# Reading a Minibinder Interface on a Caloramator Glycosyltransferase

The surface covered by the binder was a patch of helices and loops, rich in tyrosine, on a glycosyltransferase from Caloramator. The binder was a 63-residue miniprotein. All structures and changes in binding described here were predicted, not measured.

Target sequence: MDAFILMTRVPIEGETKTRLIGKLSEKECANLQFNFLKDIISLFDYIKNYADIFITYTPEEKFKIIEDIIPSYVVSFPQKGIGLGERMKYAFEYVLSKNYDRVILMGSDIPMVKYNHIIDAFKALYNNDVVIGPTFDGGYYLLGMKRVYRNLFDDVIKWGGESVFERTISIAKNNNLSVKVAEKNRDIDTYEDLSYLAENISNCKKEGQPYPYNTGKFLEKIGVI

Starting binder: MDPLAELDLDDPADRAAALEKLQAFLRAHGIDPDNREAMRRYVREQPGWLPPSFIDFMRRYVL

The predicted pose of the binder on its target:
């Protein structure tokens, strides 16, 4: 039995997408993330036949902000731990303790994610110990495992040199784990990232290609598209 | 496993439910469900973002 975990911060004015504040208002930054969630959650009806679906969120006391967009078949639980590594480790431990064979964890900052990115990650875990989906900024948006490999979640330190993605691959190799690298996706953090997203959505719309619909409507509403 | 796995497409009610699921999926991706030219393109190209059962449903029951 397979499980999918969406890992997200709750969108909060002044605390969400803070690198975009000044280009966008605090409210627009929070609404941007909220629309990312709506688009990713819109995929859940098509994934639920393959995997049980979980959302892990932070902060715990703000769950009500996102509660109404979460389908009733989704199990929600708060994130626990000081840093991102501990929070991911806790999420995997929580879900794997429920007797799942394969678990995929994905971030919420990748609005261009598609159905096949998720399904192909589960397929990769049939023949690999780990699947990892890189981002352009040297991190990853997706991680899949069949049991918890605690060393993969050691603290991320911001130095010049090895990226978080490269370090994670190195740790997996040093532990004799087979790894499948999934398709690269763009995290939306900076205004440059937002500009790439806006251009991609505009092109997809013109060409009849898929795009995150709620995000696209929101960006048109605020004049970015 | 696919989004239509629990439906019997020989049953007219289940075909209607399958159509609704397809239309909701297309709208969630910004695709007009009435755009038959786009759907013909999807059947030809077999794009990975679109579940194979939806592509087969389009070919057999929509186009």

At the start, the binder's N-terminal loop lay against target N49 and Y50, and binder F25 and F54 packed on target Y46. Binder H29, W49 and P51 covered target K114, Y115 and P210 between them, while binder I31, R41 and Y42 met the target's E207–Q209 stretch. Each round changed the current lead, the best design so far, and was judged against it.

## Round 1: M1L

The M1L variant showed reduced predicted binding. Binder M1 had packed on target N49 and Y50, with its backbone hydrogen-bonded to Y50. The leucine variant could not be placed reliably, so its contacts offered no explanation.

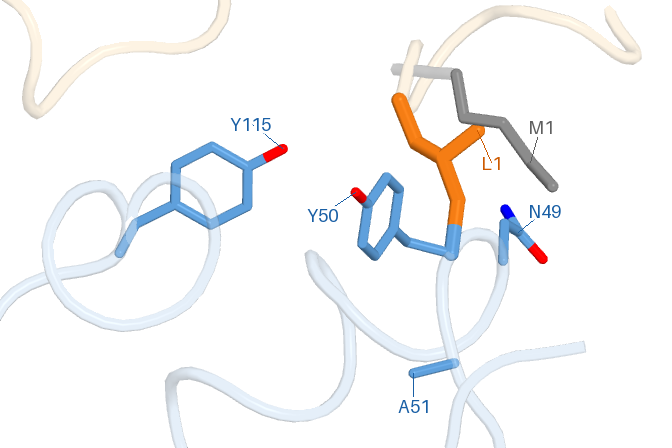
M1L near target N49, Y50 and Y115, with the old side chain gray, the new one orange and target residues blue. Each close-up shows one of several predicted models, with close polar atoms joined by dashes; some don't hold up in repeat predictions, and the text doesn't count them.

## Round 2: A28M

Checked in silico, A28M looked like a large downgrade. In binder helix 1, the alanine had only grazed target S42, Y211 and Y213. Methionine offered more reach, but the complex was too uncertain to show where it went. The starting design remained the lead.

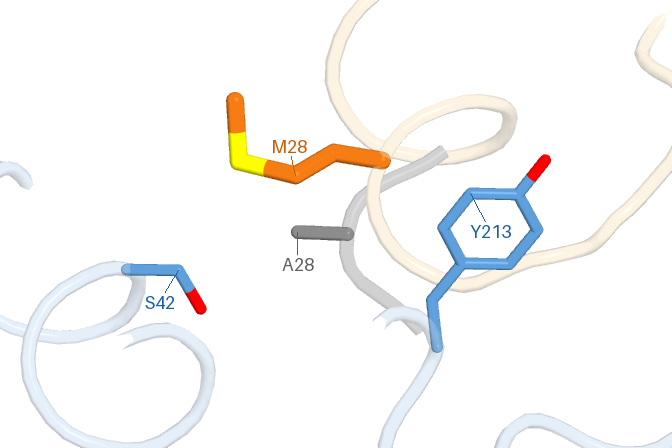
A28M beside target S42 and Y213.

## Round 3: A38L

Between the A38L variant and the current lead, the variant was predicted to bind far better. The alanine in binder helix 2 had made no lasting contact, whereas leucine packed on target G208. Glycine leaves its backbone exposed, and a larger nonpolar side chain plausibly covered it well.

Elsewhere, binder F25 gained target Y115 and binder M1 gained target I119, while binder I31 lost its packing. A38L was carried forward.

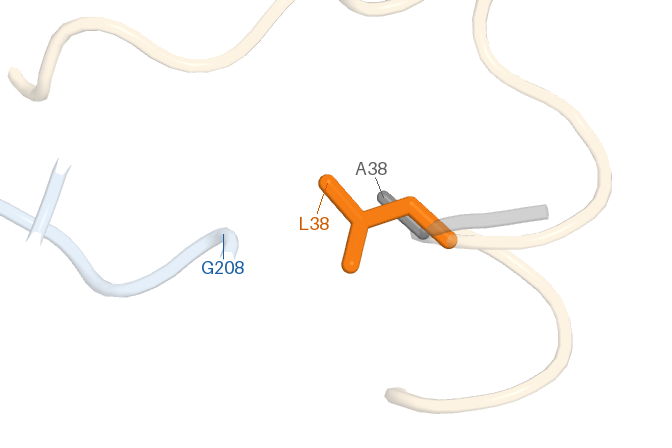
A38L beside target G208.

## Round 4: A28M

Once A28M was made on the new lead, the binder was predicted to grip more tightly. Position 28 kept the backbone hydrogen bond it now had with target Y213, and the long, flexible methionine added packing on target S42, L43 and Y46.

The same change had fared badly in round 2, suggesting that methionine helped only after L38 had settled the binder's position. A28M was kept.

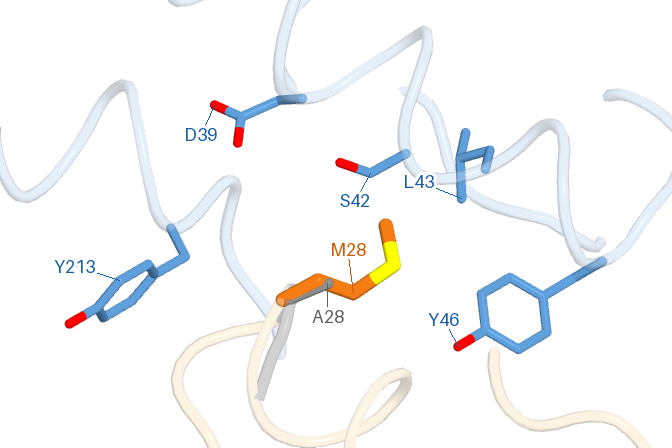
A28M among target D39, S42, L43, Y46 and Y213.

## Round 5: M1E + I31V + R41K

The M1E + I31V + R41K variant showed sharply reduced binding in the prediction. Binder M1 had packed on target Y50 and made backbone hydrogen bonds to Y50 and Y115, but glutamate only brushed them. The shorter valine gave up isoleucine's packing on target G208 and Q209.

Lysine, with fewer hydrogen-bond donors than arginine, lost the bonds to the backbone of target E207 and G208. Three sites weakened together, so none could be singled out.

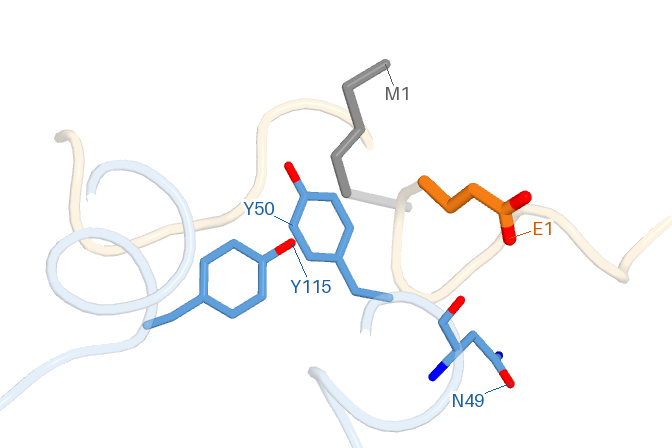
M1E near target N49, Y50 and Y115.

## Round 6: L7F + M28A + I31G

Tested computationally, L7F + M28A + I31G looked like a major step down. Binder L7 had no stable target contact, but the other two changes removed side chains that packed on the target's S42–Y46 helix and G208–Q209 loop. Lost packing was a plausible cause, although no dependable complex emerged to confirm it.

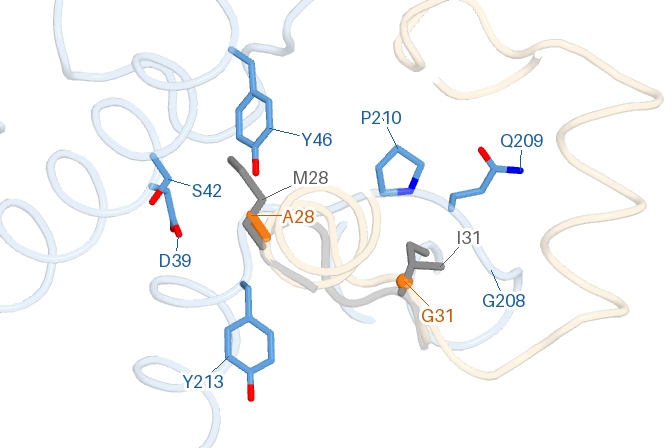
M28A and I31G near target S42, Y46, G208 and Q209, with the variant laid onto the earlier design's pose.

## Round 7: D2S + E6D + P51R

Of the D2S + E6D + P51R variant and the current lead, the lead was by far the better predicted binder. Binder position 2 lost its backbone hydrogen bond to target Y50, and the shortened residue 6 no longer brushed target N49.

Arginine at binder position 51 kept proline's packing on target Y115, added packing on Y46, and hydrogen-bonded to Y50 and the Y46 backbone. These gains did not rescue the combination.

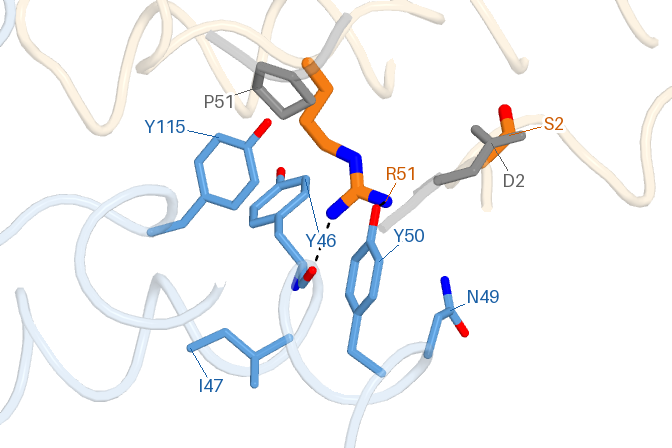
P51R and D2S near target Y46, N49, Y50 and Y115.

## Round 8: G48Q

With G48Q in place, the binder was expected to hold about as tightly as the lead. Glycine and glutamine alike merely skimmed target N116 from a binder loop. Binder M1 lost its backbone hydrogen bond to target Y115 and gained packing on I119. The change was not kept.

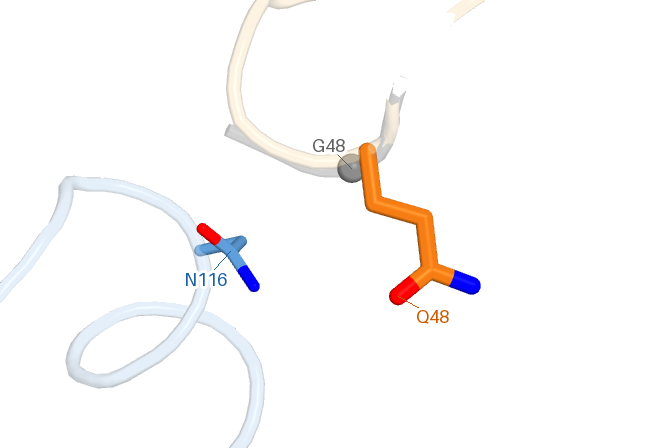
G48Q beside target N116.

## Round 9: I31R

The I31R variant showed much weaker predicted binding. Isoleucine had packed on target G208 and Q209 from a binder loop, and the arginine variant had no trustworthy placement. A long, charged side chain may have suited this spot poorly.

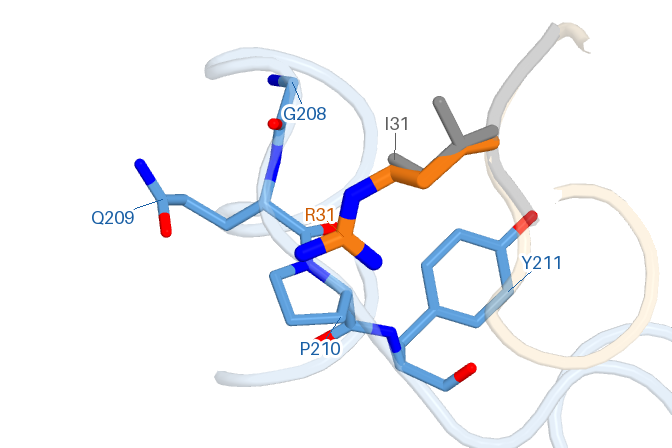
I31R near target G208–Y211, with the variant laid onto the earlier design's pose.

## Round 10: P51L

In silico, P51L looked like a steep downgrade. Leucine packed on target Y115 just as proline had, so local contacts did not explain the result. Binder M1 lost its bond to Y115, but that had also happened harmlessly in round 8. Proline's rigid ring may have shaped this binder loop, which would also fit round 7.

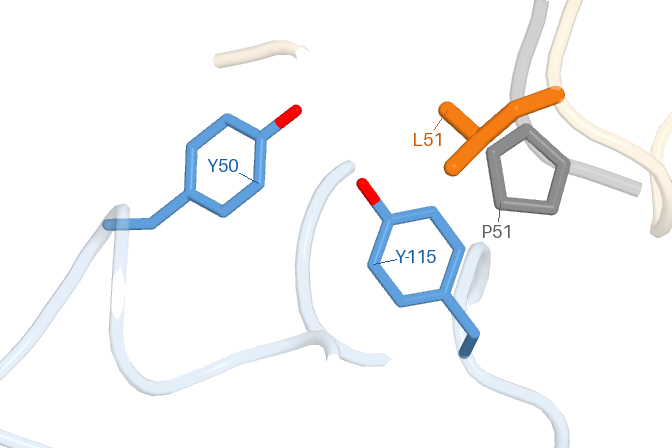
P51L near target Y50 and Y115.

## Round 11: F25V

Between the F25V variant and the current lead, the prediction strongly favored the lead. From binder helix 1, phenylalanine had packed on both target Y46 and Y115, whereas valine reached only Y46. Binder residues 25 and 21 also lost their backbone hydrogen bonds to Y46. The aromatic ring probably mattered because it spanned both tyrosines.

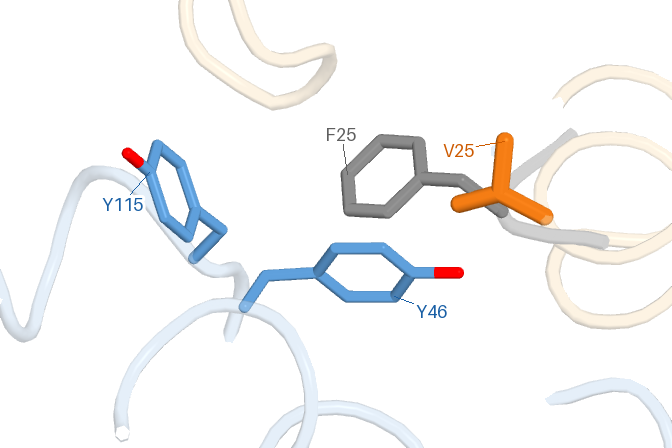
F25V with target Y46 and Y115.

## Round 12: E6F

Once E6F was made, the modelled grip became far looser. Glutamate in the binder's N-terminal loop had hardly touched target N49, while phenylalanine packed on it. A hydrophobic ring may have been a poor partner for that polar amide, but the contacts left the size of the loss unexplained.

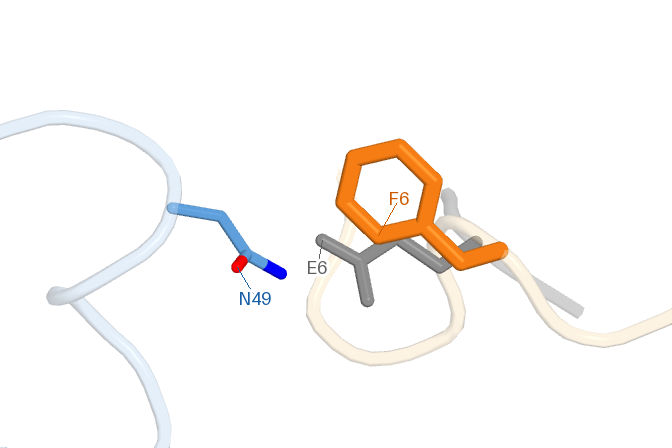
E6F beside target N49.

## Round 13: M1L + A5S + L7F

The M1L + A5S + L7F variant showed improved predicted binding. Binder L1 packed on target N49, giving up methionine's contacts with Y50 and Y115. Serine's hydroxyl hydrogen-bonded to N49 where alanine had made no firm contact, and binder F7, like L7, had no steady target partner.

Binder D2 also gained a backbone hydrogen bond to target N49, binder P3 packed on target Y46, and binder K21 hydrogen-bonded to the backbone of target D45. The N-terminal loop seemed to have reseated. No single change could take the credit, and all three were carried forward.

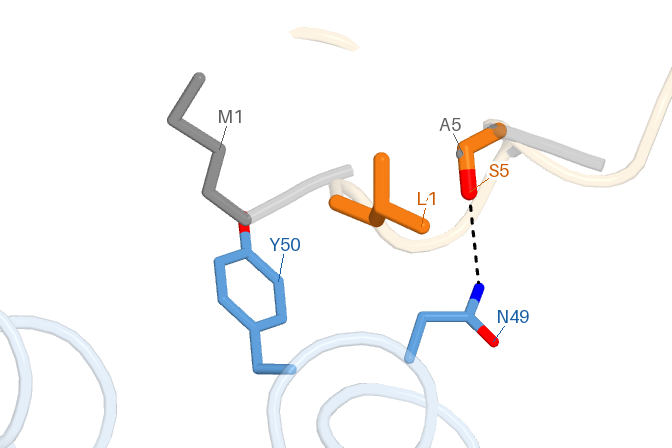
M1L and A5S near target N49 and Y50, with the old binder laid onto the new pose.

## Round 14: A24V

Checked by computation, A24V looked like a wash. Alanine and valine in binder helix 1 both just grazed target Y46. Binder S5 lost its hydrogen bond to target N49, suggesting that this bond was not essential. The lead stayed.

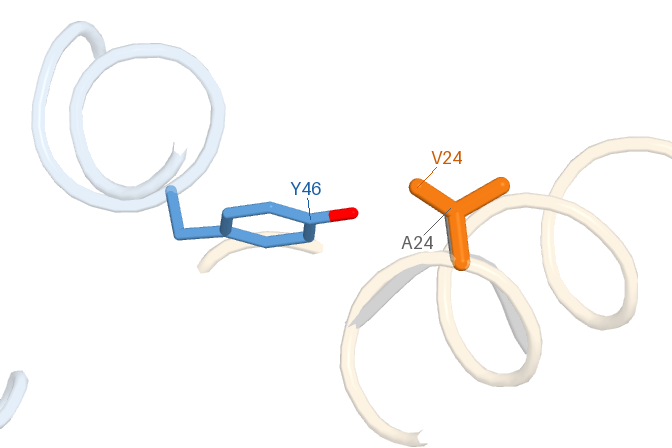
A24V beside target Y46.

## Round 15: A24L

Of the A24L variant and the current lead, neither was the better predicted binder. Even leucine only skimmed target Y46, so added bulk apparently found nothing to fill. Binder L1 lost its packing on target N49 without evident cost. The change was not adopted.

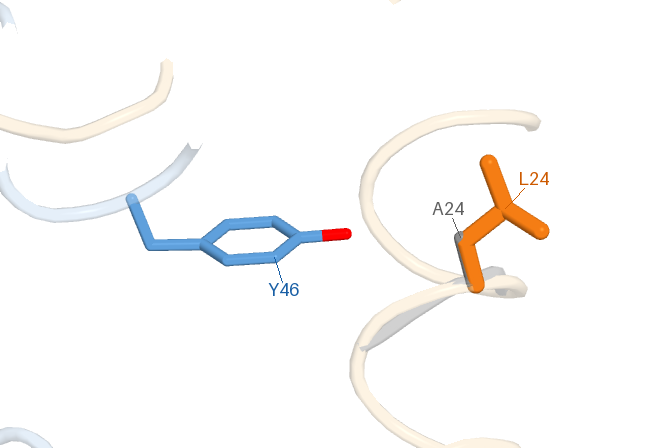
A24L beside target Y46.

## What this target wanted

The best design came from round 13 and carried M1L + A5S + L7F + A28M + A38L. It had a confidently modelled interface and was predicted to bind far better than the start.

Final binder: LDPLSEFDLDDPADRAAALEKLQAFLRMHGIDPDNRELMRRYVREQPGWLPPSFIDFMRRYVL

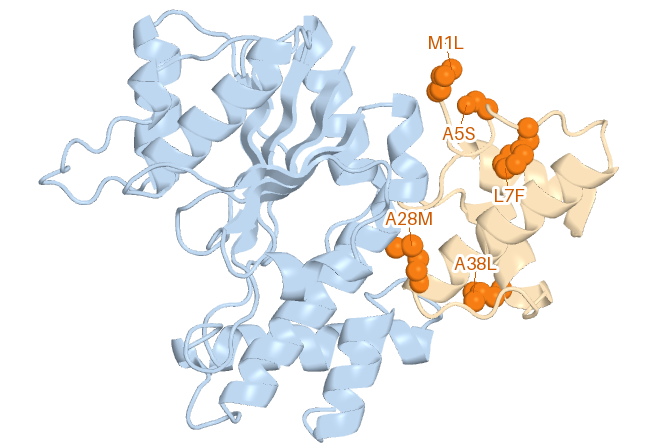
The final complex, with the target pale blue, the binder pale orange and the side chains that differ from the start as orange spheres.

The predictions favored nonpolar cover for the target's tyrosines and exposed loop backbone. On the binder, that meant aromatic F25 across target Y46 and Y115, proline at 51 against Y115, leucine at 38 on G208 and, with that leucine present, methionine at 28 against S42, L43 and Y46.

Binder H29 and W49 on target K114 and P210, F54 on Y46, and Y42 bonding to the G208 backbone persisted but were never varied. Binder R41 supplied further backbone bonds, and a loop bearing L1 and S5 met target N49, though these residues' individual value remained uncertain.

The predictions argued against shrinking binder F25, replacing P51, or placing arginine at 31 or phenylalanine at 6. Larger side chains at binder positions 24 and 48 brought no computed benefit.